# A minibinder against an ABM domain-containing protein from Vibrio nereis

Target sequence: MVEMSSGLIKLKKGSEQAVANWKEVMSSRSDEVHDSMCAEEVHIESWFEIEVNGDTYLQWYMSADSIDKAVEIFHQSTKPIDKFHLEFLNEVAEEGVIVAKPIMNFIQ

Starting binder: DRVRRYLDAFQEKFREMVKDGAPEKDFKSLYFFVTLYHGMHPDSPSAEGYKALAERIKAELER

The two are predicted to dock like this:
Amino acid sequence: MVEMSSGLIKLKKGSEQAVANWKEVMSSRSDEVHDSMCAEEVHIESWFEIEVNGDTYLQWYMSADSIDKAVEIFHQSTKPIDKFHLEFLNEVAEEGVIVAKPIMNFIQ
Amino acid sequence: DRVRRYLDAFQEKFREMVKDGAPEKDFKSLYFFVTLYHGMHPDSPSAEGYKALAERIKAELER
Repeated sequence: MVEMSSGLIKLKKGSEQAVANWKEVMSSRSDEVHDSMCAEEVHIESWFEIEVNGDTYLQWYMSADSIDKAVEIFHQSTKPIDKFHLEFLNEVAEEGVIVAKPIMNFIQ
Repeated sequence: DRVRRYLDAFQEKFREMVKDGAPEKDFKSLYFFVTLYHGMHPDSPSAEGYKALAERIKAELER
């Protein structure tokens, strides 16, 4: 059984360089990203940038065996890539996260 | 109930962090996870507890 999660993180004004750096680091260390996803039993992790009325948000989409378990593993992780990821999110987030309510999940 | 147990653990961690004078980055990290867990479980009987804790952490970040 596969679960999903999506949500928004409102970016502080002036976060463009931090976002660019994050994209570069995650892409260049993709082996570490995949190792982290394996530990979390995450199958898909997608990130989007969206602008609404002049505000910019990062949006995640995640598919995992258990979202609760994946978040718990991420929270407890000491992997350098996970620490980098969390530090980036904490730095650029203007406020806390906004979590979408899952409604329908069609998987072929 | 697992959602309530997580809230209790977050509250304990917050009290320890205030007592010990934890760095700002630790409060930012706690705030991220508390708001995440709150959003993941909006219908939980614990939801008001998560909201109240998030507000207390935000107050610490604004000191």

All structures, and all judgments of whether a mutation strengthens, weakens or preserves binding, are computed rather than measured.

## Helix 2 and the binder's N-terminus

Round 1. With L36W installed, the binder is predicted to be about equivalent to the starting design. Leu36, in helix 2, rests on the target's Trp60, Val71 and Val97. Tryptophan keeps these partners and reaches Phe74, but binder Met40 leaves the target's Ile67, perhaps offsetting the addition. Leucine stays.

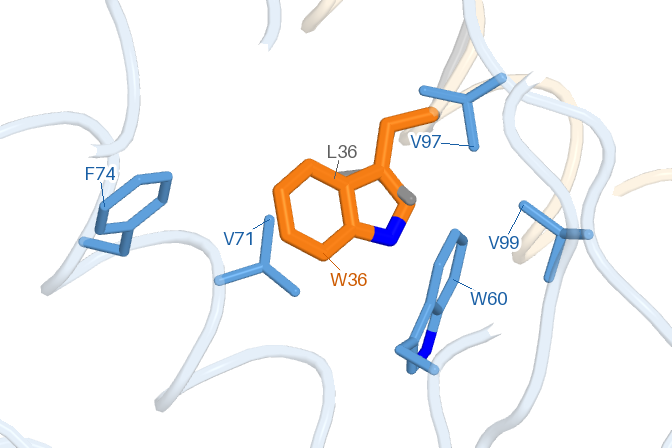
L36W near the target's Trp60, Val71, Phe74 and Val97, with the old side chain gray, the new one orange and target residues blue. Throughout, dashed lines are the polar contacts of just the one model drawn; the text counts only contacts that most of the models share.

Round 2. The F33Q mutant shows greatly diminished predicted binding. Phe33, also in helix 2, lies against the target's Val71, Phe74, His75 and Leu86, whereas glutamine keeps only His75. A polar amide probably covers this largely hydrophobic patch poorly.

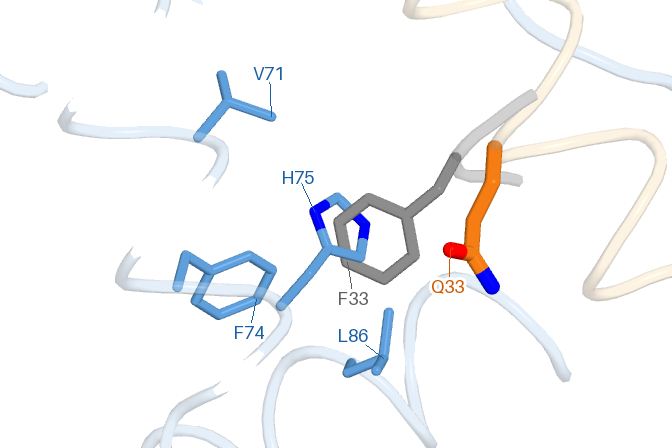
F33Q with the target's Val71, Phe74, His75 and Leu86.

Round 3. The computed outcome of R2K is a gain in binding. Arg2, in helix 1, forms a salt bridge with the target's Asp68, while lysine finds no lasting partner in this model. The contacts do not explain the gain. R2K enters the working design.

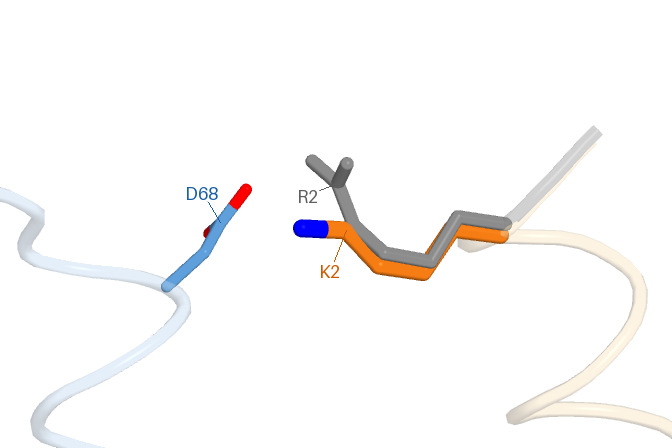
R2K beside the target's Asp68.

Round 4. Computationally, the binder carrying F33L compares very unfavorably with the working design. Leucine retains the target's His75 but loses Phe74 and Leu86, and binder Phe10 also leaves His75. Hydrophobicity alone seems insufficient here; the patch appears to need the reach of the phenyl ring.

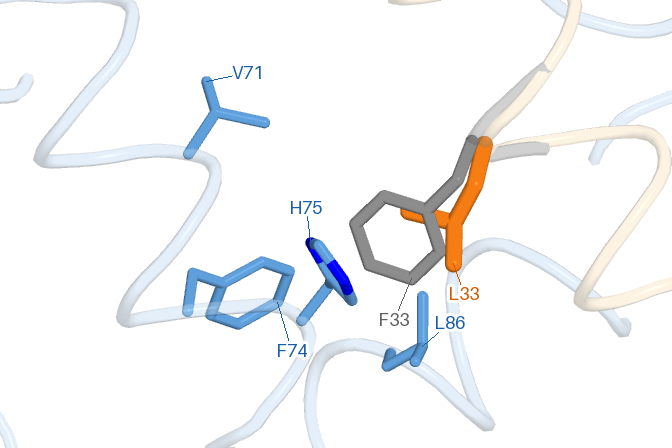
F33L among the target's Val71, Phe74, His75 and Leu86.

## The target's Ala93–Gly96 loop and other contact sites

Round 5. After Y31R, the binder is predicted to hold the target more tightly. Tyr31, in helix 2, lies along the target's loop residues Glu95 and Gly96. Arginine preserves that packing and adds a hydrogen bond to the Ala93 backbone, while binder Phe32 gains the target's Phe74. A long, positive hydrogen-bond donor plausibly suits this acidic loop. Y31R is carried forward.

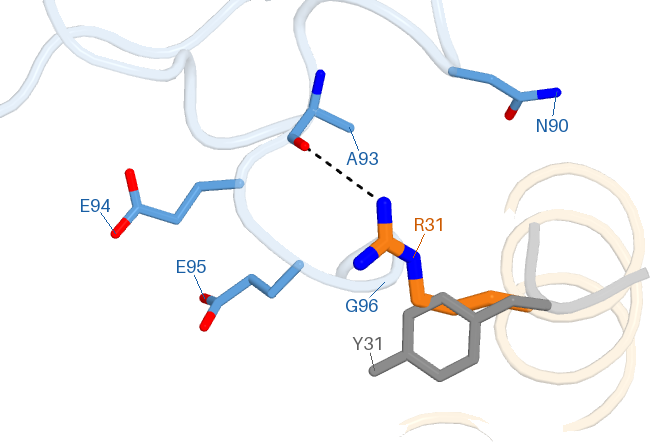
Y31R along the target's Ala93, Glu94, Glu95 and Gly96.

Round 6. With K2R installed, the binder is expected to be roughly equivalent. Lys2 now forms a salt bridge with the target's Glu72, and arginine does the same. Since this reversal does not undo the earlier gain, there seems to be no firm preference between the two. Lysine remains.

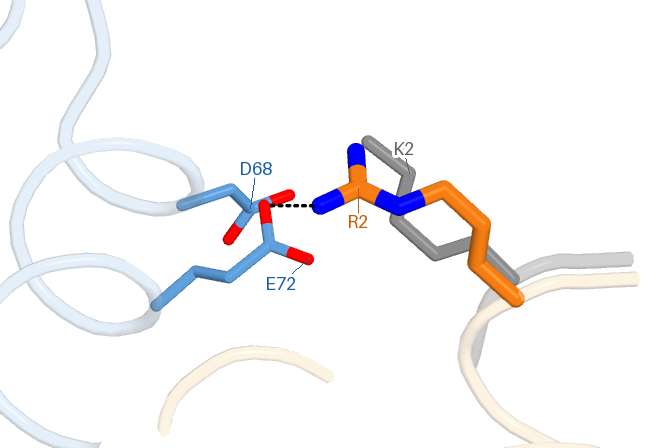
K2R near the target's Asp68 and Glu72.

Round 7. In the F32G mutant, modelled binding is sharply diminished. Phe32, in helix 2, nestles among the target's Phe74, Leu86, Leu89 and Val97; glycine only grazes Val97. Removing the ring probably leaves this hydrophobic site unfilled, and glycine may also destabilize the helix.

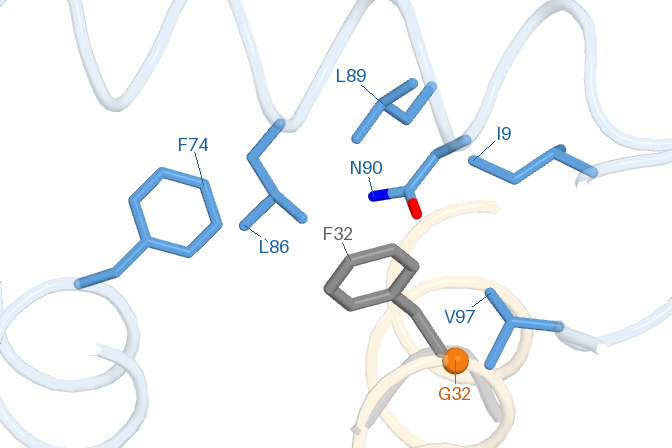
F32G with the target's Phe74, Leu86, Leu89 and Val97.

Round 8. H41N brings no real change in predicted binding. His41, in the loop after helix 2, hydrogen-bonds to the target's Asp68, and asparagine makes no persistent contact. That bond therefore seems to contribute little. Histidine stays.

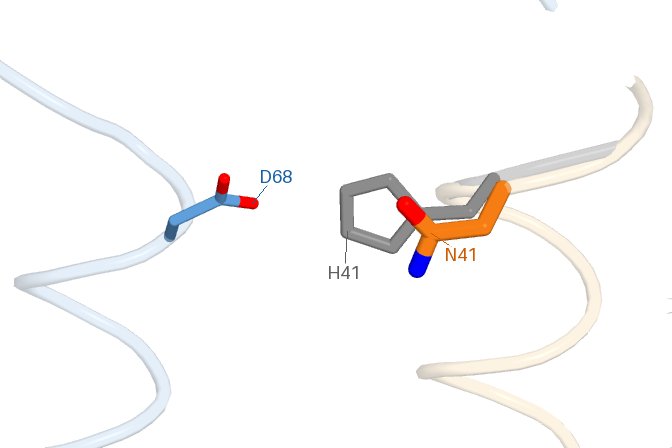
H41N next to the target's Asp68.

## The faces of helices 1 and 2

Round 9. The binder carrying K28R, S29T, R31E and F33L, all in helix 2, is computed to bind far less favorably than the working design. Arg28 merely brushes the target's Asn90, against which lysine rested, while Thr29 gains a hydrogen bond to it. Glu31 loses hold of the target's acidic loop, possibly through repulsion, and Leu33 again keeps only the target's His75. F33L alone was very costly in round 4, so it could account for the result without the others.

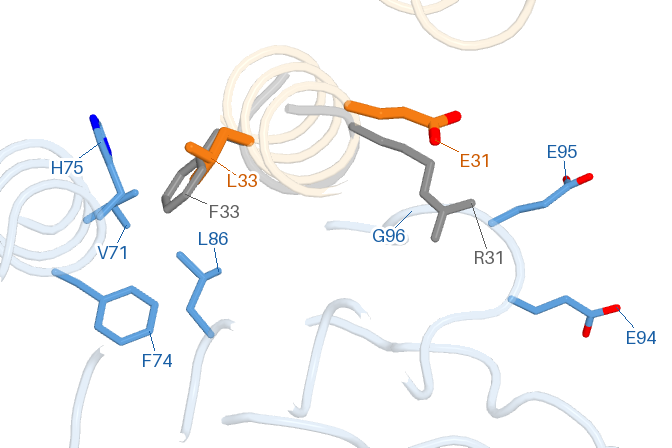
F33L and R31E with the target's Phe74, His75, Leu86, Glu95 and Gly96.

Round 10. After L36W, the binder is predicted to grip the target much more loosely. Tryptophan again reaches the target's Phe74 but this time loses Trp60. Binder Phe32 leaves Phe74, and Met40 leaves Ile67. The bulky indole may crowd its neighbors in a design that now carries Lys2 and Arg31. Tolerance in round 1 does not transfer to this background.

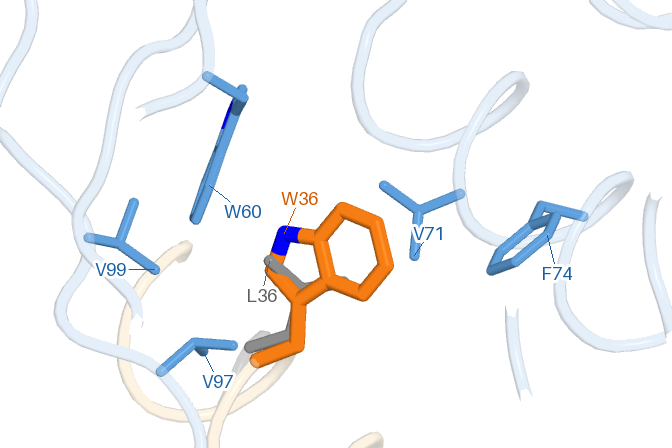
L36W among the target's Trp60, Val71, Phe74 and Val97.

Round 11. With F10K, S29L, T35M and L36I installed, the binder is predicted to be inferior. Lys10, in helix 1, keeps the packing on the target's His75, adding a hydrogen bond to it and a salt bridge to Glu72. Leu29 settles on the target's Leu86. However, Met35 gives up threonine's contact with Gly96 and its hydrogen bond to the Val97 backbone, and Ile36 keeps Val97 but loses Trp60 and Val71. These helix 2 losses may outweigh the additions, though no single mutation can be blamed.

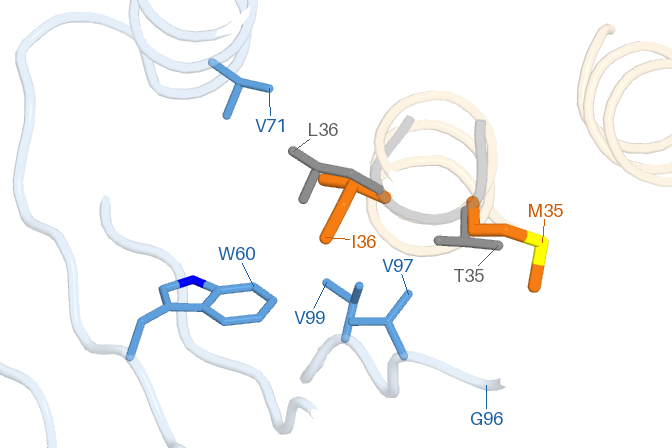
L36I and T35M with the target's Trp60, Val71, Gly96 and Val97.

Round 12. The mutant combining Y6L, F32L, F33H and Y37K has greatly diminished predicted binding. It cannot be placed reliably on the target, so its contacts are unknown. Beforehand, Tyr6 hydrogen-bonds to the target's Glu72, Tyr37 rests on Val71, and Phe32 and Phe33 cover the patch around Phe74 and Leu86. Replacing both phenylalanines is a likely cause, given the earlier rounds.

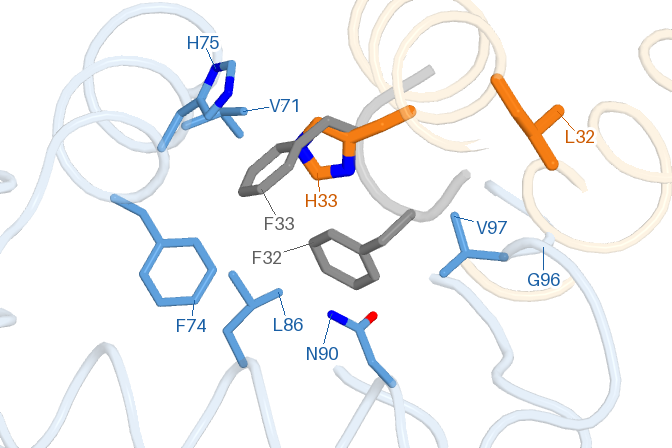
F33H and F32L, laid onto the earlier design's pose, with the target's Val71, Phe74, His75, Leu86 and Val97.

## The target's Asp68–His75 helical surface

Round 13. The predicted outcome of K2R, Y6M, K13E and Y37M together is a gain in binding. In helix 1, Arg2 keeps the salt bridge to the target's Glu72 and also lies against Asp68 and Lys69. Met6 trades tyrosine's hydrogen bond to Glu72 for added packing on Val71, and Glu13 hydrogen-bonds to His75, where lysine had no partner. In helix 2, Met37 keeps tyrosine's contact with Val71.

Elsewhere, binder Arg5 gains a salt bridge to Glu72 and Phe33 regains Val71, although Met40 leaves Asp68 and Val71. Flexible methionines may let the helices seat better, but the credit belongs to the set, and all four mutations join the working design.

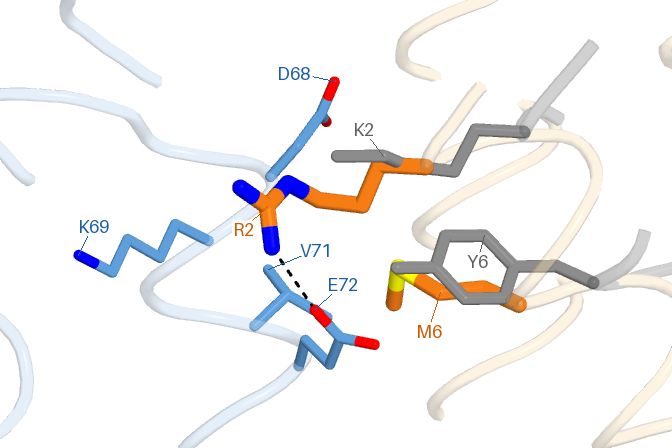
K2R and Y6M against the target's Asp68, Lys69, Val71 and Glu72.

Round 14. Computationally, the binder carrying A9Q performs comparably to the working design. Ala9, in helix 1, has no regular target contact, and glutamine only skims the target's His75, apparently too lightly to matter. Alanine stays.

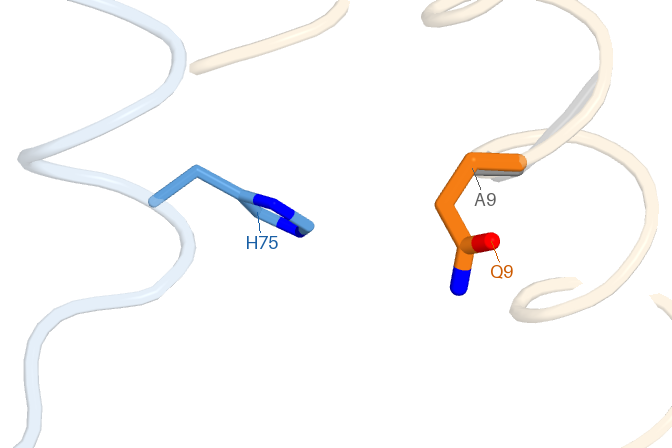
A9Q near the target's His75.

Round 15. After F33Q, the binder's predicted hold on the target is far looser. As in round 2, glutamine keeps the target's His75 but loses Val71, Phe74 and Leu86. New polar links, from binder Ser29 to the target's Asn90 and from Arg31 to Glu95, do not appear to compensate.

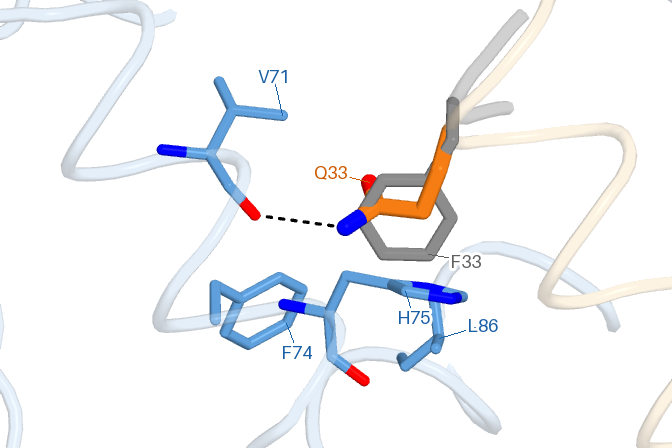
F33Q beside the target's Val71, Phe74, His75 and Leu86.

## The rim of the interface

Round 16. With Q11R, K25S, R31Y and E60V installed, the binder is expected to be about equivalent and is not adopted. Binder positions 11 (helix 1) and 60 (helix 3) have no stable target contact before or after, and position 25 still just brushes the target's Asn90. Tyr31 lies on the target's Glu95 and Gly96 as arginine does. Arg31 already lacks its bond to Ala93 here, which may explain why its replacement is tolerated, though the other mutations could mask a cost.

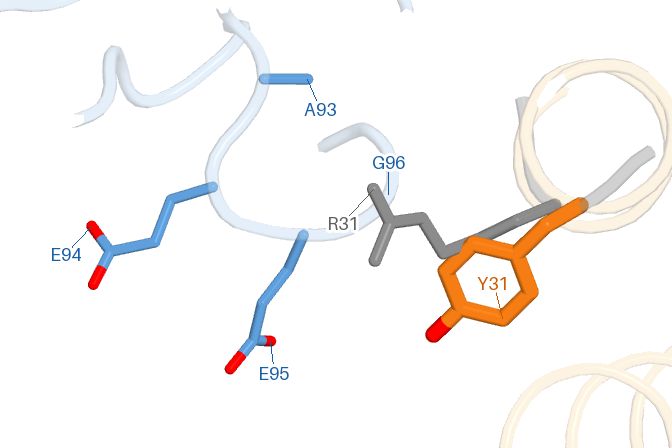
R31Y along the target's Ala93, Glu94, Glu95 and Gly96.

Round 17. The mutant combining K25T, S29W, R31Y and G39N shows diminished predicted binding. Thr25 loses a faint contact with the target's Asn90, and Trp29 extends serine's packing on Leu86 to Lys83. Tyr31 trades packing on the target's loop for a hydrogen bond to Glu95, while Asn39 bonds to the Val97 backbone and rests on Val99. Meanwhile, binder Lys28 leaves Asn90 and Phe32 leaves Phe74. Added bulk may shift helix 2, but the cause is not isolated.

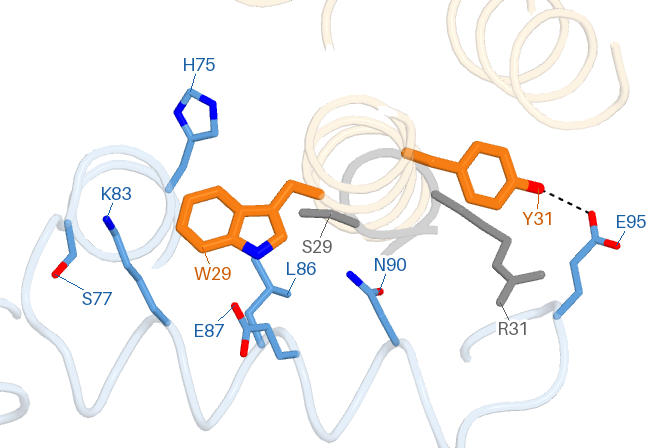
S29W and R31Y with the target's Lys83, Leu86, Asn90 and Glu95.

Round 18. M40L produces no real change in computed binding. Met40, at the end of helix 2, rests on the target's Ile67; leucine keeps that contact and adds Val99. Either hydrophobic side chain seems adequate, and methionine stays.

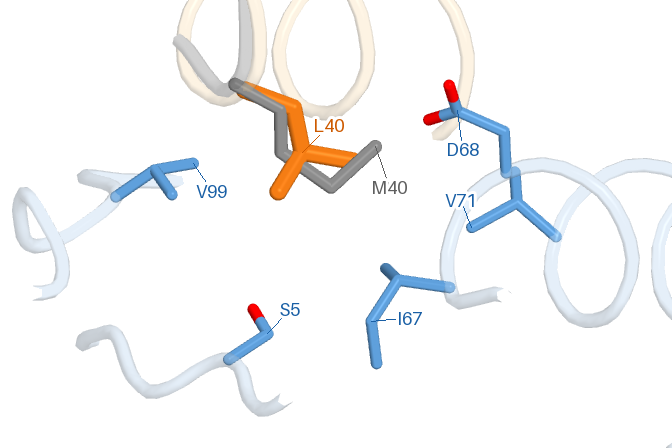
M40L near the target's Ile67 and Val99.

## The interface as a whole

The best design is that of round 13, which differs from the start by Y6M, K13E, Y31R and Y37M. It is predicted to bind far better than the starting design, with a confidently modelled interface.

Final sequence: DRVRRMLDAFQEEFREMVKDGAPEKDFKSLRFFVTLMHGMHPDSPSAEGYKALAERIKAELER

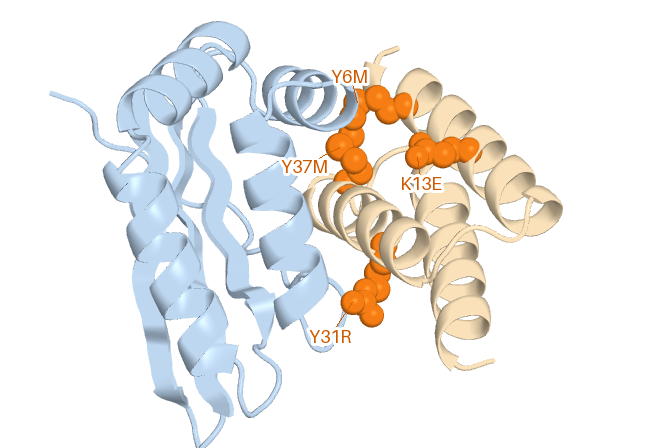
The final complex, with the target pale blue, the binder pale orange and side chains that differ from the start as orange spheres.

The predictions favor a hydrophobic core on binder helix 2. Phe32 and Phe33 cover the target's Val71, Phe74, His75, Leu86, Leu89 and Val97, and Leu36 fits against Trp60, Val71 and Val97. They disfavor glycine at position 32 and glutamine or leucine at 33, while tryptophan at 36 is neutral at best. Thr35, which hydrogen-bonds to the target's Val97 backbone, seems worth keeping, although it was changed only in combination.

Around this core, the predictions favor arginine at binder position 31, beside the target's acidic loop, with tyrosine tolerated in some settings. They accept either arginine or lysine at position 2, near the target's Asp68 and Glu72, and support Met6, Glu13 and Met37 as a group along its Val71–His75 surface. Binder positions 9, 40 and 41 tolerate the substitutions tried. Above all, the predictions argue against giving up core packing in exchange for extra contacts at the rim.